How does a protein grip a helix whose exposed side is largely polar? The site here offers charged groups, an amide and a histidine ring, with a few hydrophobic side chains beside them, and a binder must compete with water for the polar ones. The target is a nucleotidyltransferase domain-containing protein from the Bacillus cereus group, and the binder is a nanobody. All structures and binding effects described here are computed, not measured.

Target sequence: MNEKAQKELHTLVKQITNTNQEVVKVILFGSYAYGSPNEDSDFDLCVLVNDTVENVREIRKQIHLSVYEIMETPIDLMVYQVSKFKARASNVVTLEYKIDKEGVVLHGEQ

Starting nanobody: QVQLVESGGGLVQVGGSLRLSCVVSGSLFDISSVGWYRQAPGKRREMVADISEDGSTKYAGSVKGRFTISRDNAKKTSYLQMNNVKPEDTGVYYCRLKLLFQYWGQGTQVTVSS

A model of the two together, with the target as the first chain:
Amino acid sequence: MNEKAQKELHTLVKQITNTNQEVVKVILFGSYAYGSPNEDSDFDLCVLVNDTVENVREIRKQIHLSVYEIMETPIDLMVYQVSKFKARASNVVTLEYKIDKEGVVLHGEQ
Amino acid sequence: QVQLVESGGGLVQVGGSLRLSCVVSGSLFDISSVGWYRQAPGKRREMVADISEDGSTKYAGSVKGRFTISRDNAKKTSYLQMNNVKPEDTGVYYCRLKLLFQYWGQGTQVTVSS
């Protein structure tokens, strides 16, 4: 991953975590994490939020709005409560399993 | 391209002082953490000190109060000030830059003479 993409991701994650206090973890997945990205590739971000969040759809909207003005490469957001992500990631055939095992942790404990 | 070059190593007497420098090329320095590690012959590489992008520091217990890590973002350089050195401080000192990936320098030798 080139230096420009690393700087973009750093800026995005910093904005997400500074403006959305319920965010506990951010994981990069998809082509930038373990594939061959091209100039049309999005940043695929998996965002884990506190289990106290009841409306993940609203939090996803708030996260997207918080980065809209600084975003250069488009982002694709998947948002989960921590416990729901862990439950799905326990099944080896899921996308969440792959994100958990092979994703690049950008924020939070690995 | 990210490259790290350590300098300032050499021979120092017990109780003396030495300052190591790590110059980082490329554009990632300001947003990365910088660490200093050391490896004595026959031993594993161990963390000595770390400085985050915001300036927060962390030290190994064996060097607290004697070593100081710092960074100068304008020069893209980290420093390790080594004071009151001891024979057990002898080894090769490595600089490490960490953001999403880790980058290592080639190392600089520090030898503490009795």

Numbering is sequential along each chain, with no antibody scheme. The site comprises the target's Met1, a helix running through Glu3, Gln6, Lys7, Leu9, His10 and Lys14, and a strand carrying Val104 to Leu106. At the start, the nanobody's CDR1 lies along Glu3 to His10, its CDR2 residue Glu53 reaches His10 and Lys14, and its CDR3 meets Met1, Gln6 and Leu106. Each step mutates the running best, initially this design, and is compared with it.

Problem: What does L28I, in CDR1, do to the starting design?

Solution: Predicted affinity is lower. Leu28 rests against the target's Glu3, Gln6 and Lys7, whereas isoleucine misses Gln6. Branching closer to the backbone may fit less well in this setting.

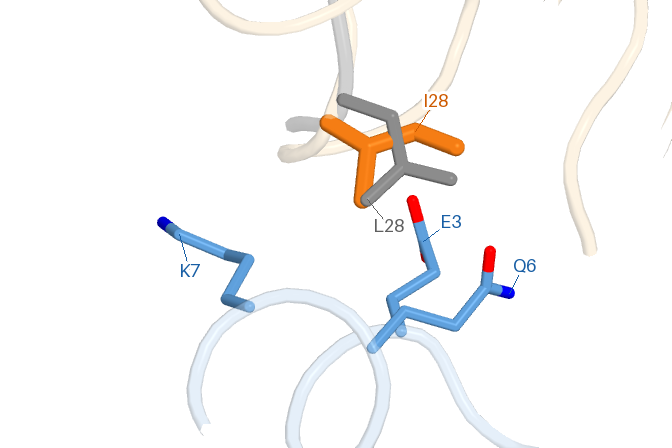
L28I beside the target's Glu3, Gln6 and Lys7, with the old side chain gray, the new one orange and target residues blue. Here and below, any dashes link polar atoms that lie close in one sampled model; the text goes by what most predictions agree on, which may be fewer bonds.

Problem: How does L99F, in CDR3, fare?

Solution: It is superior by the score and becomes the running best. Leu99 only grazes the target's Gln6 and His10, while phenylalanine lies against both, plausibly because a broad ring suits their flat groups. The binder's Leu28 loses Lys7 and its Leu100 loses Gln6.

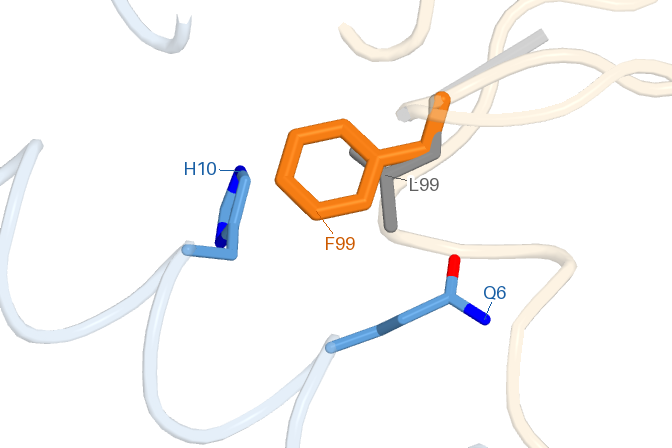
L99F with the target's Gln6 and His10.

Problem: What follows from S27T/L28E/E53L, across CDR1 and CDR2?

Solution: The predicted effect is strongly negative, and no reliable complex emerges. Glutamate replaces a leucine touching the target's acidic Glu3, and Leu53 cannot make Glu53's hydrogen bond to the target's His10. Either could hurt, but the mutations are not separated here.

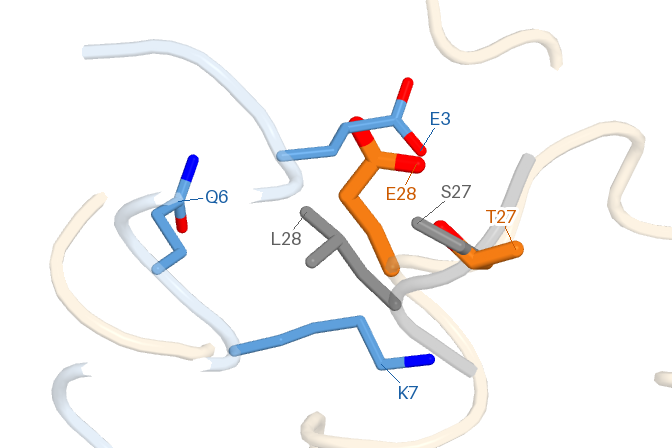
L28E and S27T laid onto the earlier pose, near the target's Glu3, Gln6 and Lys7.

Problem: What about Y103N, at the end of CDR3?

Solution: Predicted affinity is much lower, with the binding mode uncertain. Tyr103 hydrogen-bonds to the target's Gln6. Asparagine can form such bonds too, but is probably too short to reach.

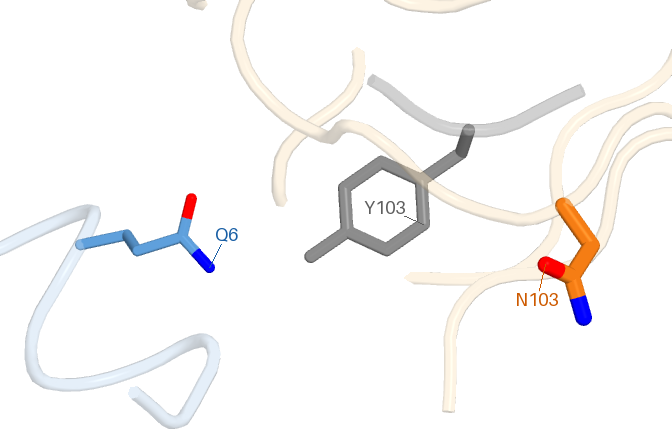
Y103N laid onto the earlier pose, with the target's Gln6.

Problem: How does L28M/F99S/F101L compare?

Solution: It is far inferior by the score and cannot be placed with confidence. The mutations remove the rings that cover the target's Gln6, His10 and Met1, and alter the CDR1 contact with Glu3. The loss cannot be assigned to any one of them.

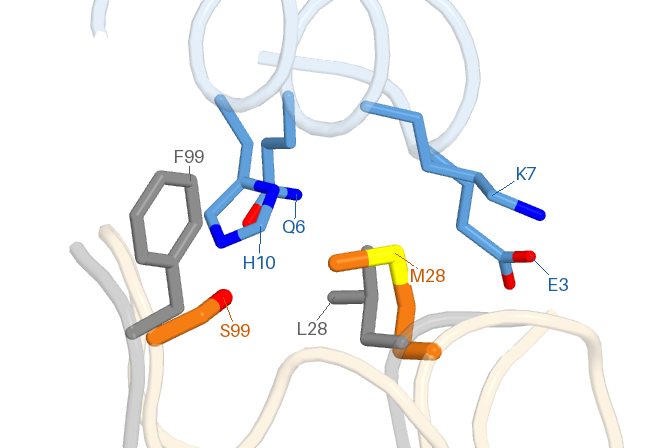
L28M and F99S with the target's Glu3, Gln6, Lys7 and His10.

Problem: What happens with a ring in CDR1, L28F?

Solution: Predicted affinity is far lower, and the pose is in doubt. Phenylalanine may be too bulky for the space leucine fills against the target's Glu3 and Gln6.

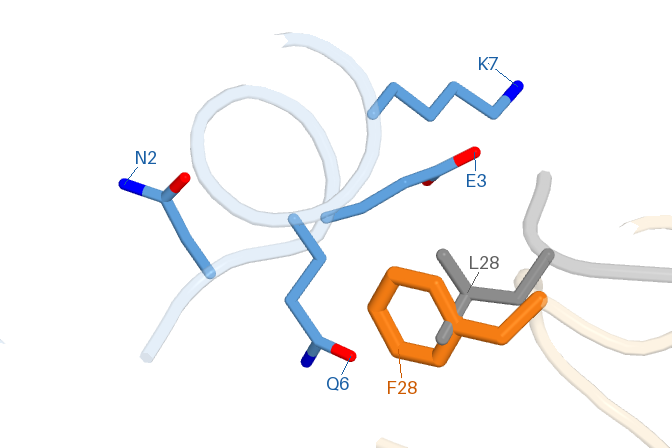
L28F with the target's Asn2, Glu3, Gln6 and Lys7.

Problem: And L28M alone?

Solution: The predicted effect is sharply negative. Methionine touches the target's Glu3 and Gln6 just as leucine does, but the binder's Gln1 loses its backbone hydrogen bond to Glu3. A longer, flexible chain may disturb the fit, though the contacts hardly explain so large a drop.

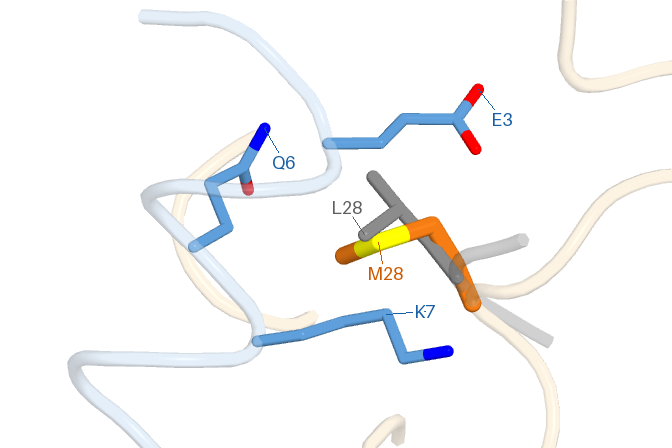
L28M with the target's Glu3, Gln6 and Lys7.

Problem: What does F99D do in CDR3?

Solution: It gives much lower predicted affinity and no dependable placement. A short carboxylate cannot cover the target's Gln6 and His10 as the ring does, and it is probably costly to strip of water.

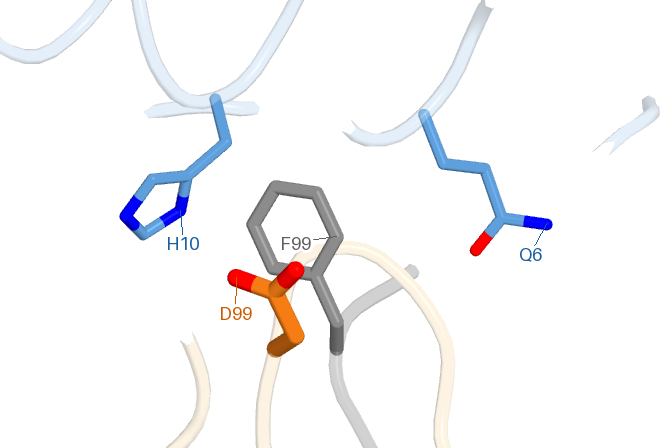
F99D with the target's Gln6 and His10.

Problem: How does S27E, in CDR1, affect the design?

Solution: Predicted affinity is about the same, so the running best stands. Ser27 hydrogen-bonds to the target's Glu3 through both backbone and side chain. Glutamate keeps the backbone bond and trades the other for contact and a salt bridge with the target's Lys7, apparently an even exchange.

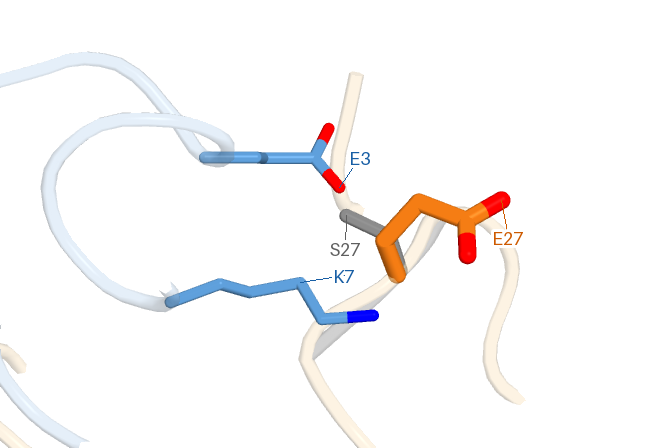
S27E with the target's Glu3 and Lys7.

Problem: What comes of F99N?

Solution: The variant is inferior by the score. Asparagine merely brushes the target's Gln6 and misses His10, while the binder's Val2 loses Glu3. Even without a charge, a small side chain seems to leave this surface poorly covered.

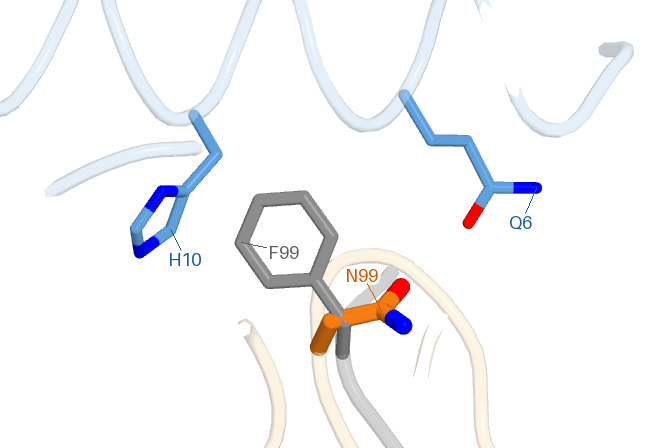
F99N with the target's Gln6 and His10.

Problem: What is the effect of S27Y?

Solution: The predicted effect is negative. Tyr27 leans on the target's Glu3 and makes backbone hydrogen bonds with Glu3 and Lys7, and the binder's Asp30 gains a salt bridge to Lys7. These gains evidently do not offset the cost, perhaps the ring's bulk and the loss of serine's side-chain bond.

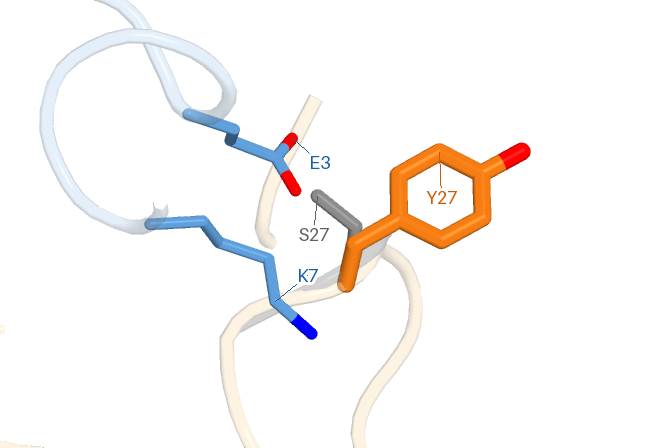
S27Y with the target's Glu3 and Lys7.

Problem: How does L28I/L100A/F101I, spanning CDR1 and CDR3, perform?

Solution: Predicted affinity is higher, and all three mutations enter the running best. Ile28 keeps leucine's contacts. Where Leu100 touches the target's Met1, Val104 and Leu106, Ala100 touches Gln6. Ile101 retains Met1 and Gln6 and adds a backbone hydrogen bond to Gln6. The binder's Phe99 now reaches Leu9 and Leu106, and its Ile31 gains Gln6. Smaller side chains may let CDR3 settle closer, but the credit belongs to the set, especially as L28I alone is unfavorable in the starting design.

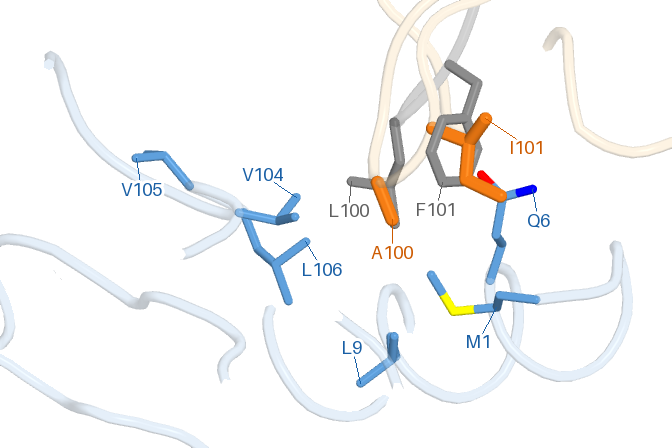
L100A and F101I with the target's Met1, Gln6, Leu9, Val104, Val105 and Leu106.

Problem: What does I31E do in CDR1?

Solution: It is far inferior by the score, with no trustworthy pose. Ile31 fits against the target's Gln6, Lys7 and His10. Although glutamate might pair with the lysine, it probably cannot reproduce that close nonpolar fit.

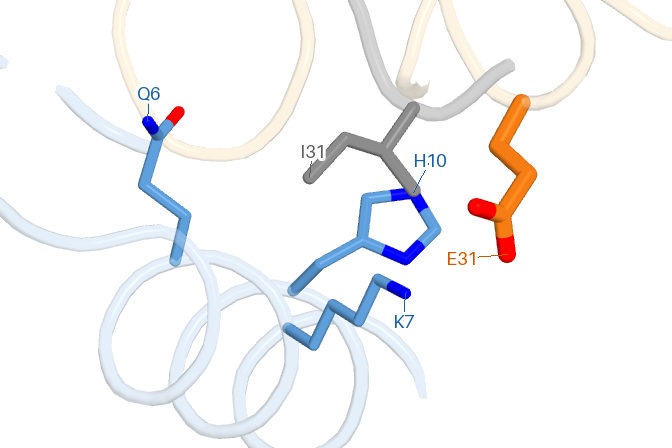
I31E with the target's Gln6, Lys7 and His10.

Problem: What results from G26R/S27D/I28G, all in CDR1?

Solution: Predicted affinity is much lower, and the model cannot settle on a pose. Arginine adds bulk where Gly26 skims the target's Glu3, aspartate brings a like charge near Glu3, and glycine removes the side chain against Glu3 and Gln6. Any of these may contribute.

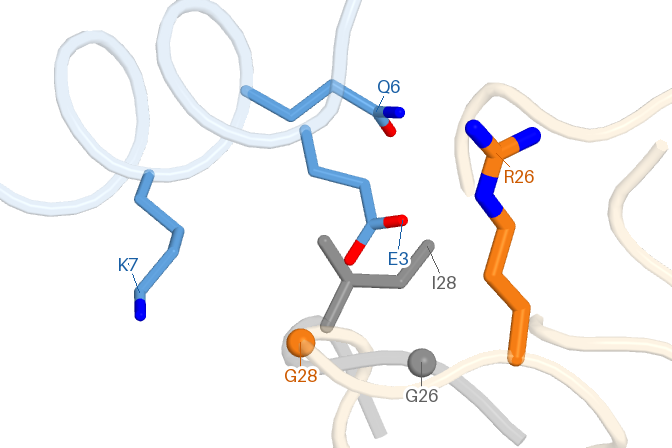
I28G and G26R laid onto the earlier pose, near the target's Glu3, Gln6 and Lys7.

Problem: How does I101D, in CDR3, compare?

Solution: The predicted effect is neutral, and Ile101 stays. Aspartate preserves the contact and backbone hydrogen bond with the target's Gln6, and swaps nonpolar contact with Met1 for a hydrogen bond to its backbone. This position appears to accept either chemistry.

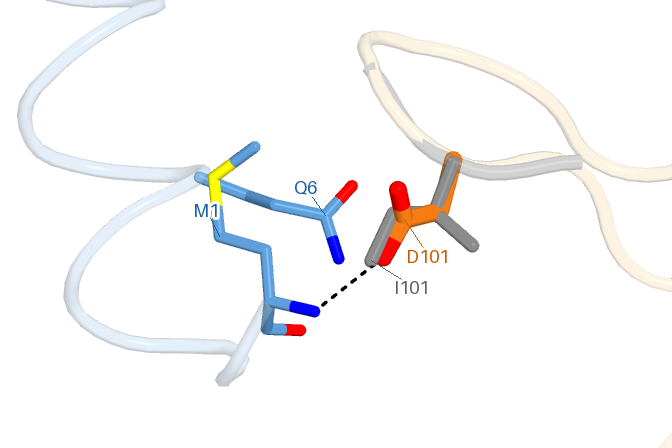
I101D with the target's Met1 and Gln6.

Problem: What about S27N/I101V/Y103R?

Solution: The predicted effect is heavily negative, and the complex is uncertain. The mutations alter binder residues that hydrogen-bond to the target's Glu3 and Gln6. Losing Tyr103 is a plausible cause, given Y103N, but is not isolated here.

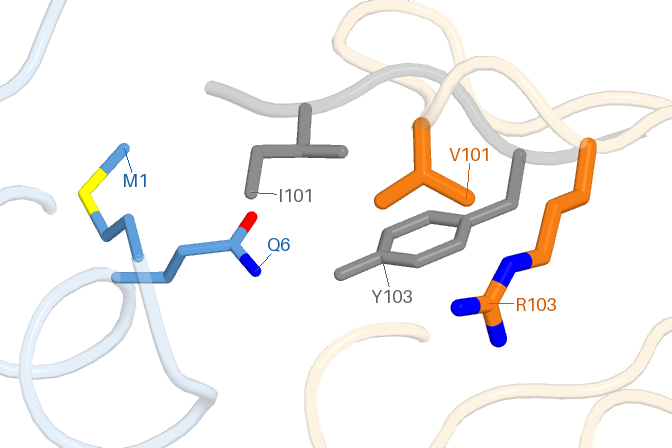
I101V and Y103R laid onto the earlier pose, near the target's Met1 and Gln6.

Problem: What does S27T do by itself?

Solution: Predicted affinity is higher, making this the running best. Threonine keeps serine's backbone and side-chain hydrogen bonds to the target's Glu3. The contacts do not explain the gain, though the added methyl group might steady the loop.

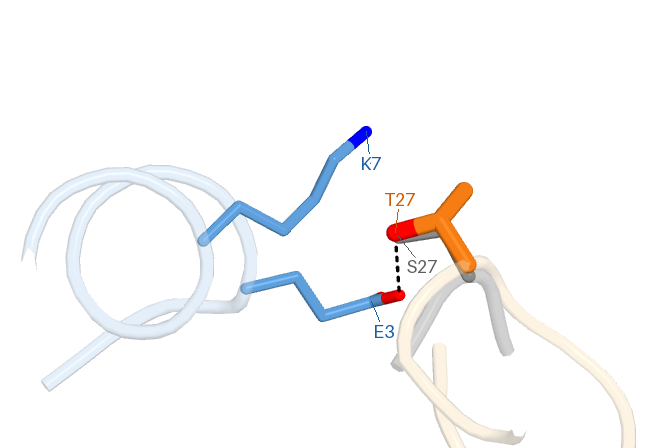
S27T with the target's Glu3 and Lys7.

Problem: How does Y103W fare?

Solution: It is markedly inferior by the score. Tryptophan touches the target's Gln6 without tyrosine's hydrogen bond, and the binder's Ile101 loses its backbone bond to Gln6. A well-placed hydroxyl seems to matter more here than a large ring.

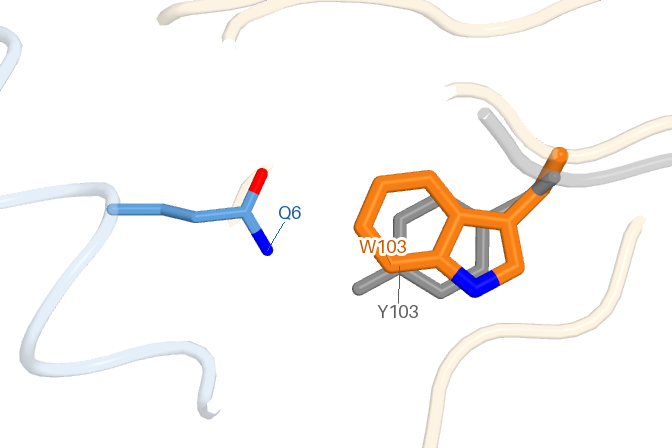
Y103W with the target's Gln6.

Problem: What follows from I31L?

Solution: Predicted affinity is far lower. Leucine still touches the target's Lys7 and His10, and the binder's Thr27 gains a hydrogen bond to Lys7. However, the binder's Gln1 and Ile101 lose their backbone bonds to Glu3 and Gln6, respectively, suggesting that the different branching shifts the whole interface.

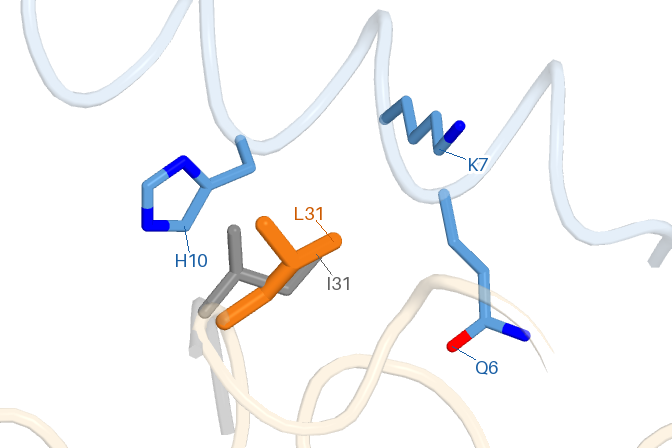
I31L with the target's Gln6, Lys7 and His10.

The best design overall carries S27T/L28I/L99F/L100A/F101I. It is far superior to the start by the score, and its interface is confidently predicted.

Final nanobody: QVQLVESGGGLVQVGGSLRLSCVVSGTIFDISSVGWYRQAPGKRREMVADISEDGSTKYAGSVKGRFTISRDNAKKTSYLQMNNVKPEDTGVYYCRLKFAIQYWGQGTQVTVSS

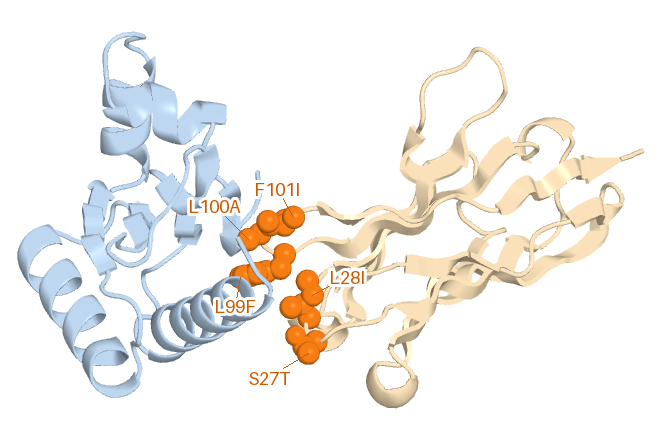
The final complex, with the target pale blue, the binder pale orange and side chains that differ from the start as orange spheres.

The predictions favor a binder that combines precise hydrogen bonds with closely fitted nonpolar side chains along the target's helix. The target's Glu3 is served by a small hydroxyl at binder position 27, preferably threonine, and by the backbone of the binder's Gln1. The target's Gln6 takes hydrogen bonds from Tyr103 and the backbone at binder positions 100 and 101. A ring at 99 covers the target's Gln6, Leu9, His10 and Leu106, favored alongside Ala100 and Ile101, although aspartate at 101 does about as well. Position 28 suits leucine or, in that combination, isoleucine, and position 31 suits isoleucine. The binder's Glu53 pairs with the target's His10 and Lys14, but is never tested alone. The predictions argue against tyrosine at 27, phenylalanine or methionine at 28, glutamate or leucine at 31, small polar residues at 99, and replacing Tyr103.